An arginine stands on one strand of the target, a thioesterase superfamily protein, in a site where charged and hydrophobic side chains lie beside loops from both ends of the chain. The binder is a nanobody. All structures and binding effects described here are computed predictions, and none has been measured.

Target sequence: MADNTFMGEGTPARFATRLKLRNQDTDQFRHVNNAAIATFFEEARMAIFMQDTLADCMEDRHVVVAHLAIDFIAEIFYPGEIDVMTTPIRTGNTSFELTQALYAGGNLCARSSATCVLMDSKQGRPTRLPDPLRQQLVPPVPSACCDAS

Starting nanobody: QVQLVESGGGLVQPGGSLRLSCVASGFTLNSNRLLLMGWFRQAPGKEREGLSLIVDDFSDKTSYSDSVKGRFTISRDNAKNTVYLQMNSLKPEDTAVYYCVALVVESGPAYYYWGQGTQVTVSS

Numbering runs sequentially along each chain and follows no antibody scheme. Each step mutates the running best, initially the starting nanobody, and is compared with it.

Q: What does p.Asp56Phe + p.Val105Pro + p.Pro109Arg do?

A: The result is superior by the score and becomes the running best. In CDR3, Arg109 hydrogen-bonds to the backbone of target Ala13, where proline had no steady partner, and Pro105 rests on target Tyr103 as valine did. In CDR2, position 56 trades a salt bridge with target Arg111 for a backbone hydrogen bond. The binder arginine's reach may help, but no mutation can be credited separately.

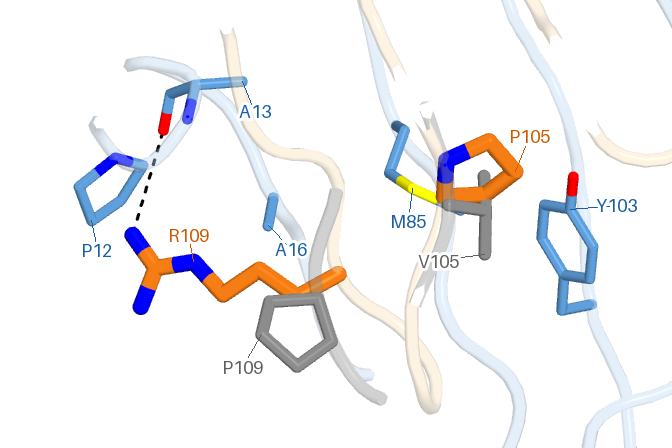
Mutations p.Pro109Arg and p.Val105Pro near target Ala13, Met85 and Tyr103, with old side chains gray, new ones orange and target residues blue. The close-ups each come from a single predicted structure, whose polar contacts are dashed; a bond that most other predictions lack is treated as absent in the text.

Q: How does p.Leu34Val + p.Phe58Thr fare?

A: It is superior by the score, and both mutations carry forward. Binder Phe58 lay against target Asp71 and Ile73; threonine still touches Asp71 and also hydrogen-bonds to it. A hydroxyl plausibly suits that carboxylate better than a ring does, though CDR1 position 34, without steady contact in either form, could contribute indirectly.

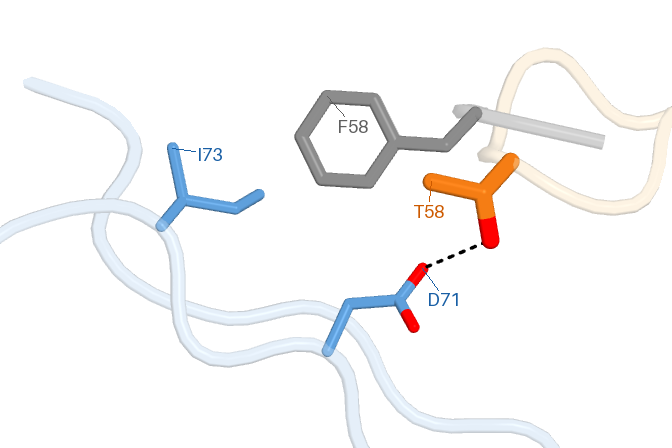
Mutation p.Phe58Thr beside target Asp71 and Ile73.

Q: What follows from p.Tyr111Thr + p.Tyr112Asp?

A: The design is far inferior by the score and is dropped. These CDR3 tyrosines lay along the target's N-terminal loop, Tyr111 covering target Gly10 to Pro12, and Tyr112 pairing backbones with target Thr11 while touching target Ala13 and Pro140. Without them the nanobody cannot be placed reliably, which suggests that broad rings help seat it.

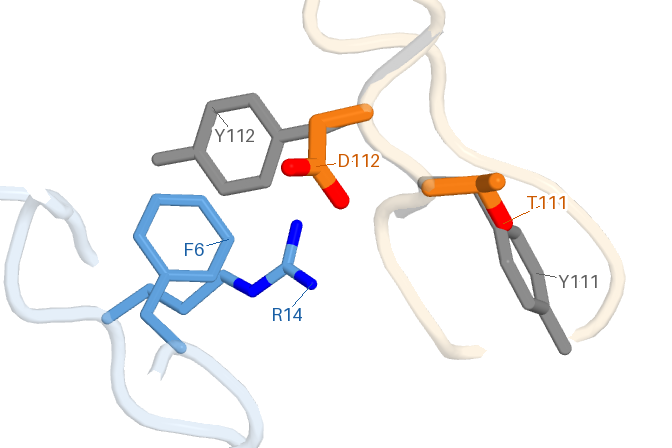
Mutations p.Tyr111Thr and p.Tyr112Asp with target Phe6 and Arg14, the old binder overlaid on the new pose.

Q: And p.Tyr112His alone?

A: By the score it is far inferior, so tyrosine stays. No dependable binding arrangement emerges. Histidine is aromatic but smaller and more polar, and probably fills the space by target Ala13 and Pro140 less well.

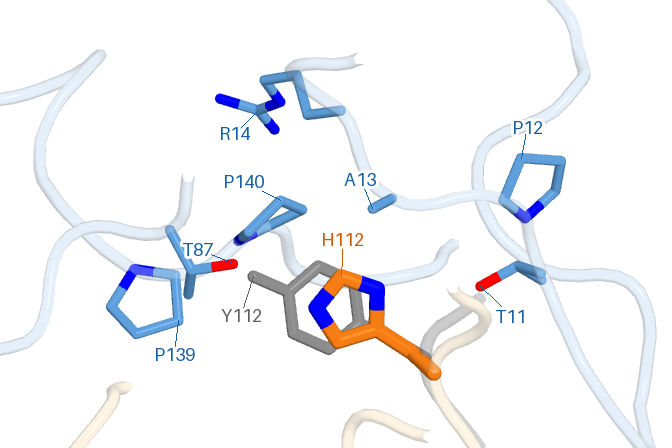
Mutation p.Tyr112His among target Thr11, Ala13, Pro139 and Pro140.

Q: What comes of p.Tyr111Ser + p.Tyr112Asp?

A: This pair is far inferior by the score and is discarded. The nanobody shifts, Ser111 finds no lasting partner, and binder Ala110 loses its backbone bond to target Ala13. Asp112 forms a salt bridge with target Arg14, apparently too little to replace the tyrosines' packing.

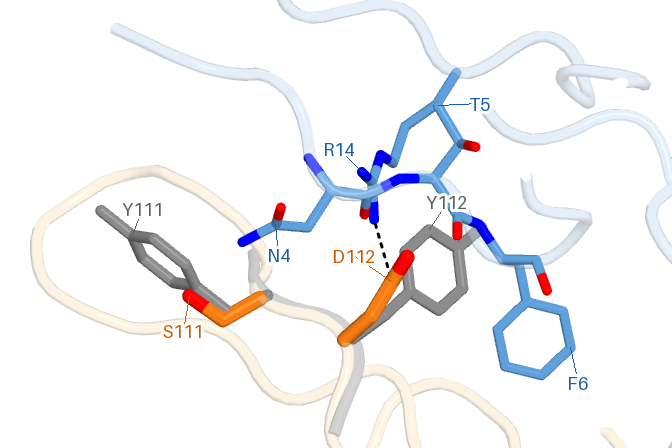
Mutations p.Tyr111Ser and p.Tyr112Asp with target Asn4, Phe6 and Arg14, the old binder overlaid on the new pose.

Q: How does p.Arg109Asn + p.Tyr111Lys + p.Tyr113Phe compare?

A: It is far inferior by the score, and the running best stands. Binder Arg109 only grazed target Pro12 and Met85, while Tyr111 and Tyr113 together covered target Glu9 to Pro12. The new placement is too uncertain to interpret; losing the ring at 111 is one possible cause.

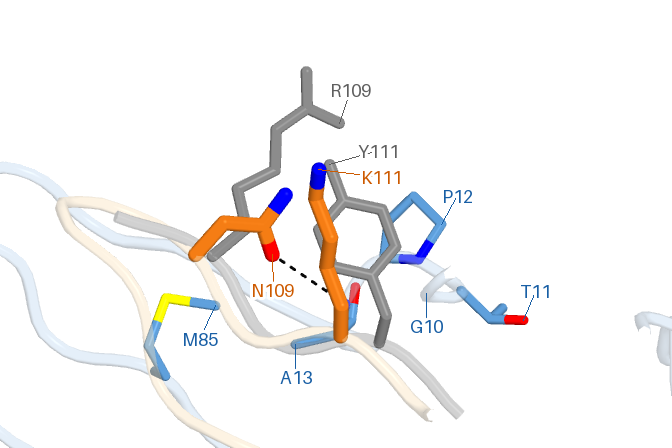
Mutations p.Arg109Asn and p.Tyr111Lys near target Gly10 to Ala13 and Met85.

Q: What happens with p.Tyr113Asp?

A: The mutant is far inferior by the score and is set aside. Tyrosine leaned on target Glu9 and Gly10, whereas aspartate leaves the complex without a trustworthy model. Repulsion from target Glu9 is a reasonable inference.

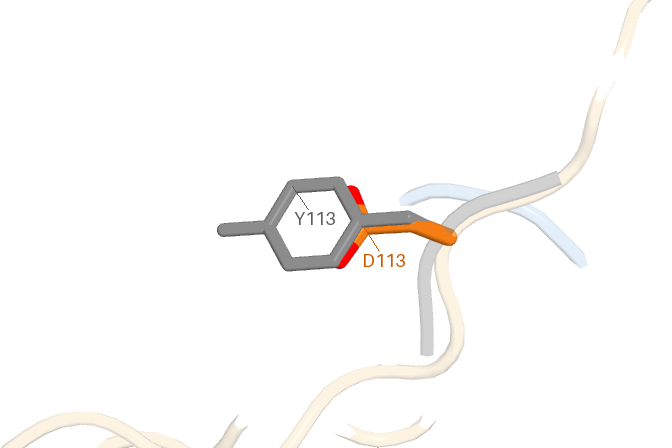
Mutation p.Tyr113Asp, with the old binder overlaid on the new pose.

Q: What about p.Val55His + p.Tyr113Ser?

A: Far inferior by the score, it is not kept. Binder Val55 sat against target Ile89 and Thr99, where a larger, polar histidine may fit badly, and serine offers target Glu9 and Gly10 little surface. With no reliable placement, either mutation could be responsible.

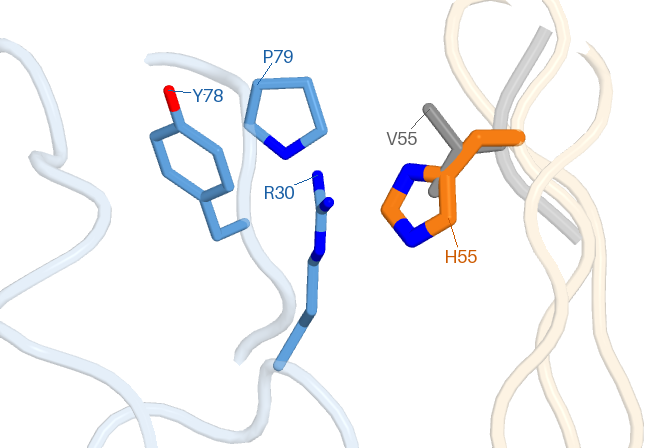
Mutation p.Val55His with target Arg30, Tyr78 and Pro79, the old binder overlaid on the new pose.

Q: Where does p.Lys61Ser + p.Arg109Glu lead?

A: To a design far inferior by the score, which is dropped. In CDR2, Lys61 made a salt bridge with target Glu97 and a hydrogen bond to target Ser113; the short serine makes neither, and the nanobody moves. Glu109 merely brushes target Met85. The lost lysine contacts seem the likelier cause, although the charge reversal may also matter.

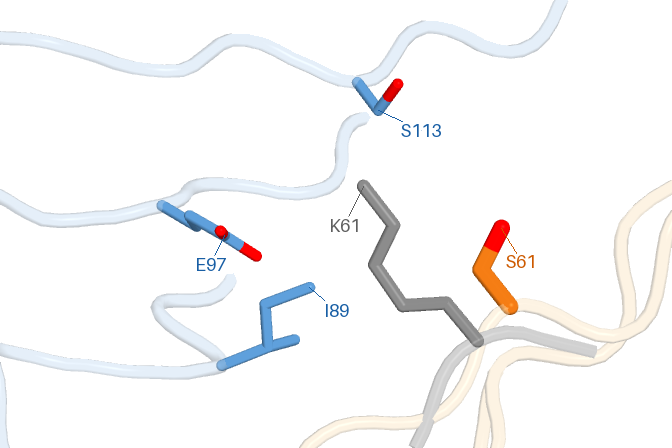
Mutation p.Lys61Ser beside target Ile89, Glu97 and Ser113.

Q: What is the effect of p.Leu36Gln + p.Asp57Glu?

A: The pair is far inferior by the score, so neither is retained. Binder Leu36 lightly touched target Thr87, Ile89 and Thr99, and binder Asp57 skimmed target Asp71 and Arg111. Such faint contacts do not explain why the model loses any convincing placement.

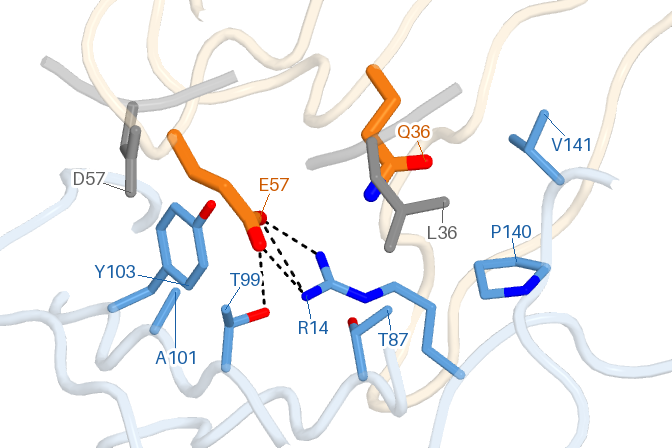
Mutations p.Leu36Gln and p.Asp57Glu with target Thr87, Thr99, Ala101 and Tyr103.

Q: How does p.Thr58Phe + p.Glu106Arg + p.Arg109Ser turn out?

A: It is about level by the score, and the running best is unchanged. In a shifted pose, Phe58 lies on target Ala69 and Asp71 without threonine's hydrogen bond. Position 106, previously unengaged, bonds to the backbone of target Gly8, while Ser109 makes only glancing contact. Gains and losses may cancel.

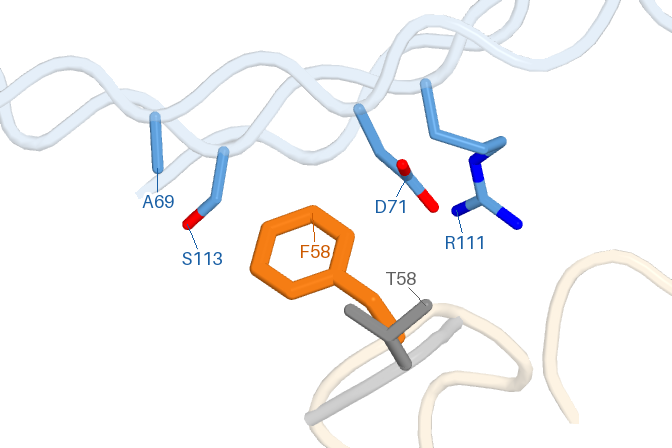
Mutation p.Thr58Phe near target Ala69, Asp71, Arg111 and Ser113.

Q: What does p.Asp57Phe + p.Arg109Lys bring?

A: A design inferior by the score, which is not adopted. Phe57 spreads over target Ala69 to Asp71 and Arg111 to Ser113, much more than aspartate reached. Yet the nanobody shifts, binder Thr58 loses its packing against target Asp71, and Lys109 only grazes target Met85. More contact at one position need not improve the whole.

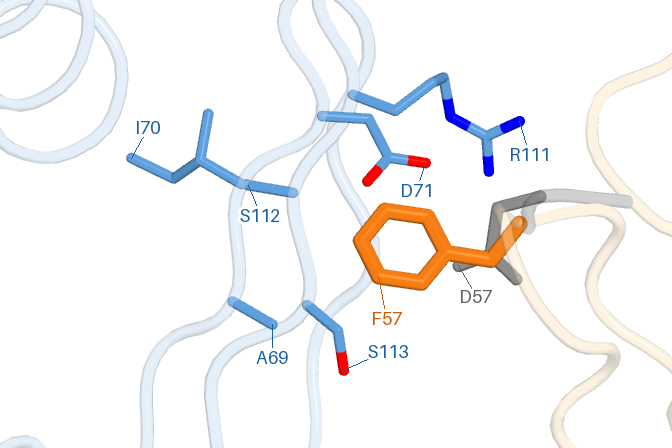
Mutation p.Asp57Phe against target Ala69 to Asp71 and Arg111 to Ser113.

Q: And p.Arg33Asn + p.Tyr113Lys?

A: This step is superior by the score and gives the new running best. Position 33 has no steady contact before or after, and Lys113 only brushes target Glu9. The nanobody resettles, however, bringing its Phe40 and Tyr112 onto target Met7 and letting its Trp114 hydrogen-bond to that residue's backbone. Given the aspartate result, positive charge may suit position 113, though lysine is not tested alone.

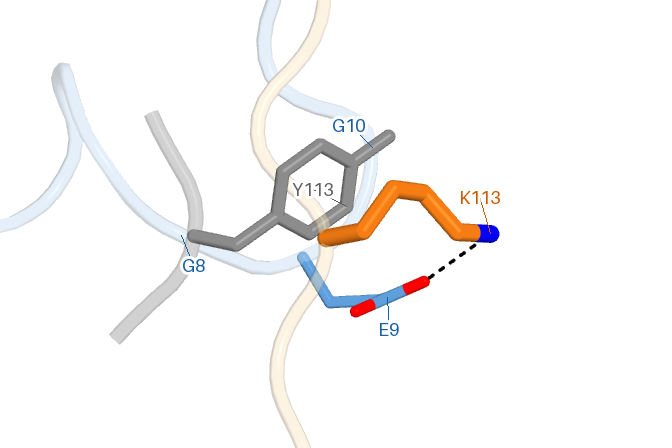
Mutation p.Tyr113Lys beside target Gly8, Glu9 and Gly10.

Q: What does p.Pro105Tyr change?

A: By the score it is superior, and it carries forward. Proline touched only target Tyr103. Tyrosine keeps that contact, extends to target Met85 and Gly106, and hydrogen-bonds to target Asp83. The gain belongs to this mutation, probably because a ring with a polar tip matches a hydrophobic patch edged by an acid.

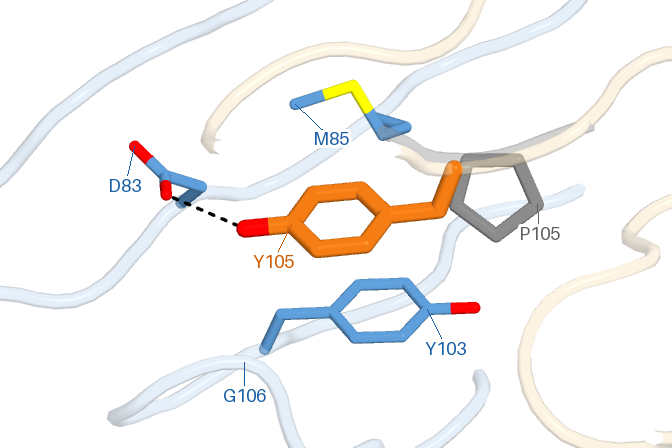
Mutation p.Pro105Tyr among target Asp83, Met85, Tyr103 and Gly106.

Q: How does p.Tyr105Asn + p.Tyr112Phe do?

A: It is far inferior by the score, so both tyrosines remain. Asn105 retains only the contact with target Tyr103. Phe112 preserves the backbone bonds to target Gly10 and Thr11 and still touches target Met7, but loses target Phe6. Binder Leu35 and Val55 also lose packing, and the two mutations' shares cannot be separated.

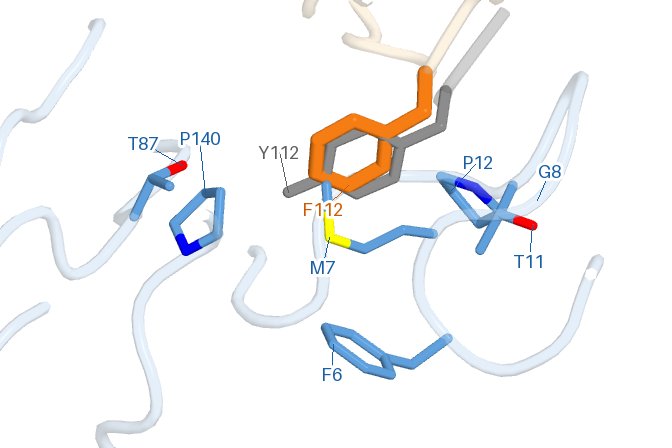
Mutation p.Tyr112Phe near target Phe6, Met7, Thr11 and Pro140.

Q: What results from p.Tyr105Pro + p.Arg109Gly?

A: The outcome is far inferior by the score, and neither mutation is kept. Proline gives up target Asp83, Met85 and Gly106. Glycine loses arginine's packing against target Pro12 and Ala16 and its bond to the backbone of target Ala13. Undoing the tyrosine's gain likely explains part of the drop, and a more flexible CDR3 may add to it.

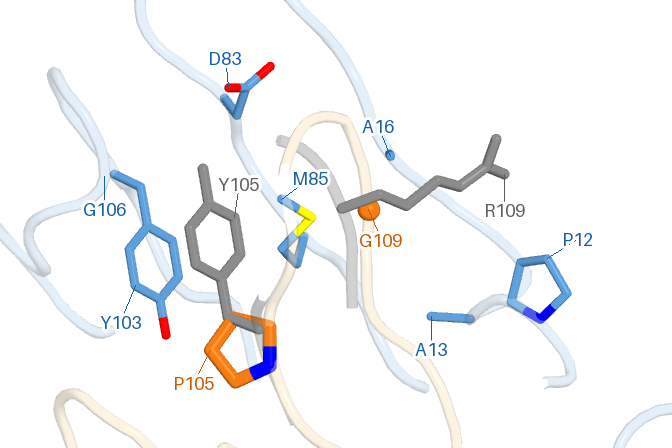
Mutations p.Tyr105Pro and p.Arg109Gly with target Pro12, Ala13, Asp83, Met85 and Tyr103.

The best design overall, far superior to the start by the score and with a confidently modelled interface, carries p.Arg33Asn + p.Leu34Val + p.Asp56Phe + p.Phe58Thr + p.Val105Tyr + p.Pro109Arg + p.Tyr113Lys.

Final nanobody: QVQLVESGGGLVQPGGSLRLSCVASGFTLNSNNVLLMGWFRQAPGKEREGLSLIVFDTSDKTSYSDSVKGRFTISRDNAKNTVYLQMNSLKPEDTAVYYCVALVYESGRAYYKWGQGTQVTVSS

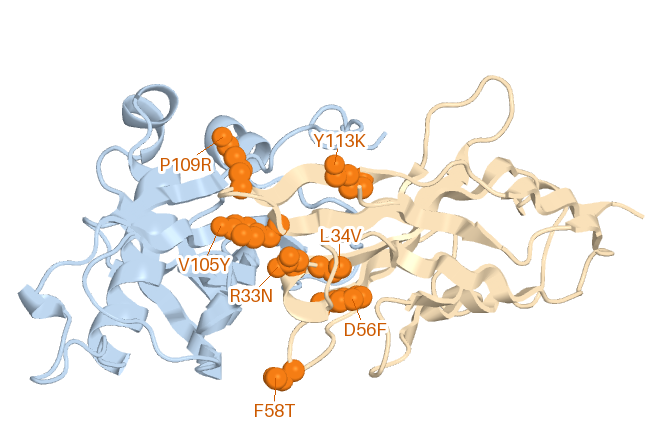
The whole final complex, with the target pale blue, the binder pale orange and side chains that differ from the start as orange spheres.

The predictions favor a CDR3 that pairs backbones with the target's N-terminal loop and lays tyrosines 111 and 112 against it, while the framework gathers around target Met7. They favor tyrosine at binder 105 to span target Asp83, Met85 and Tyr103. Arginine at 109 accompanies the best design, though serine is tolerated in one combination. Along the target's strands, with less certainty because these mutations come in groups, they favor a compact hydrophobic residue at binder 55, a small hydroxyl at 58 for target Asp71, and lysine at 61 for target Glu97.

They disfavor an acid at binder 113 near target Glu9, histidine at 112, and combinations that put small polar residues at 105, 111 or 112 or a bulky ring at 57.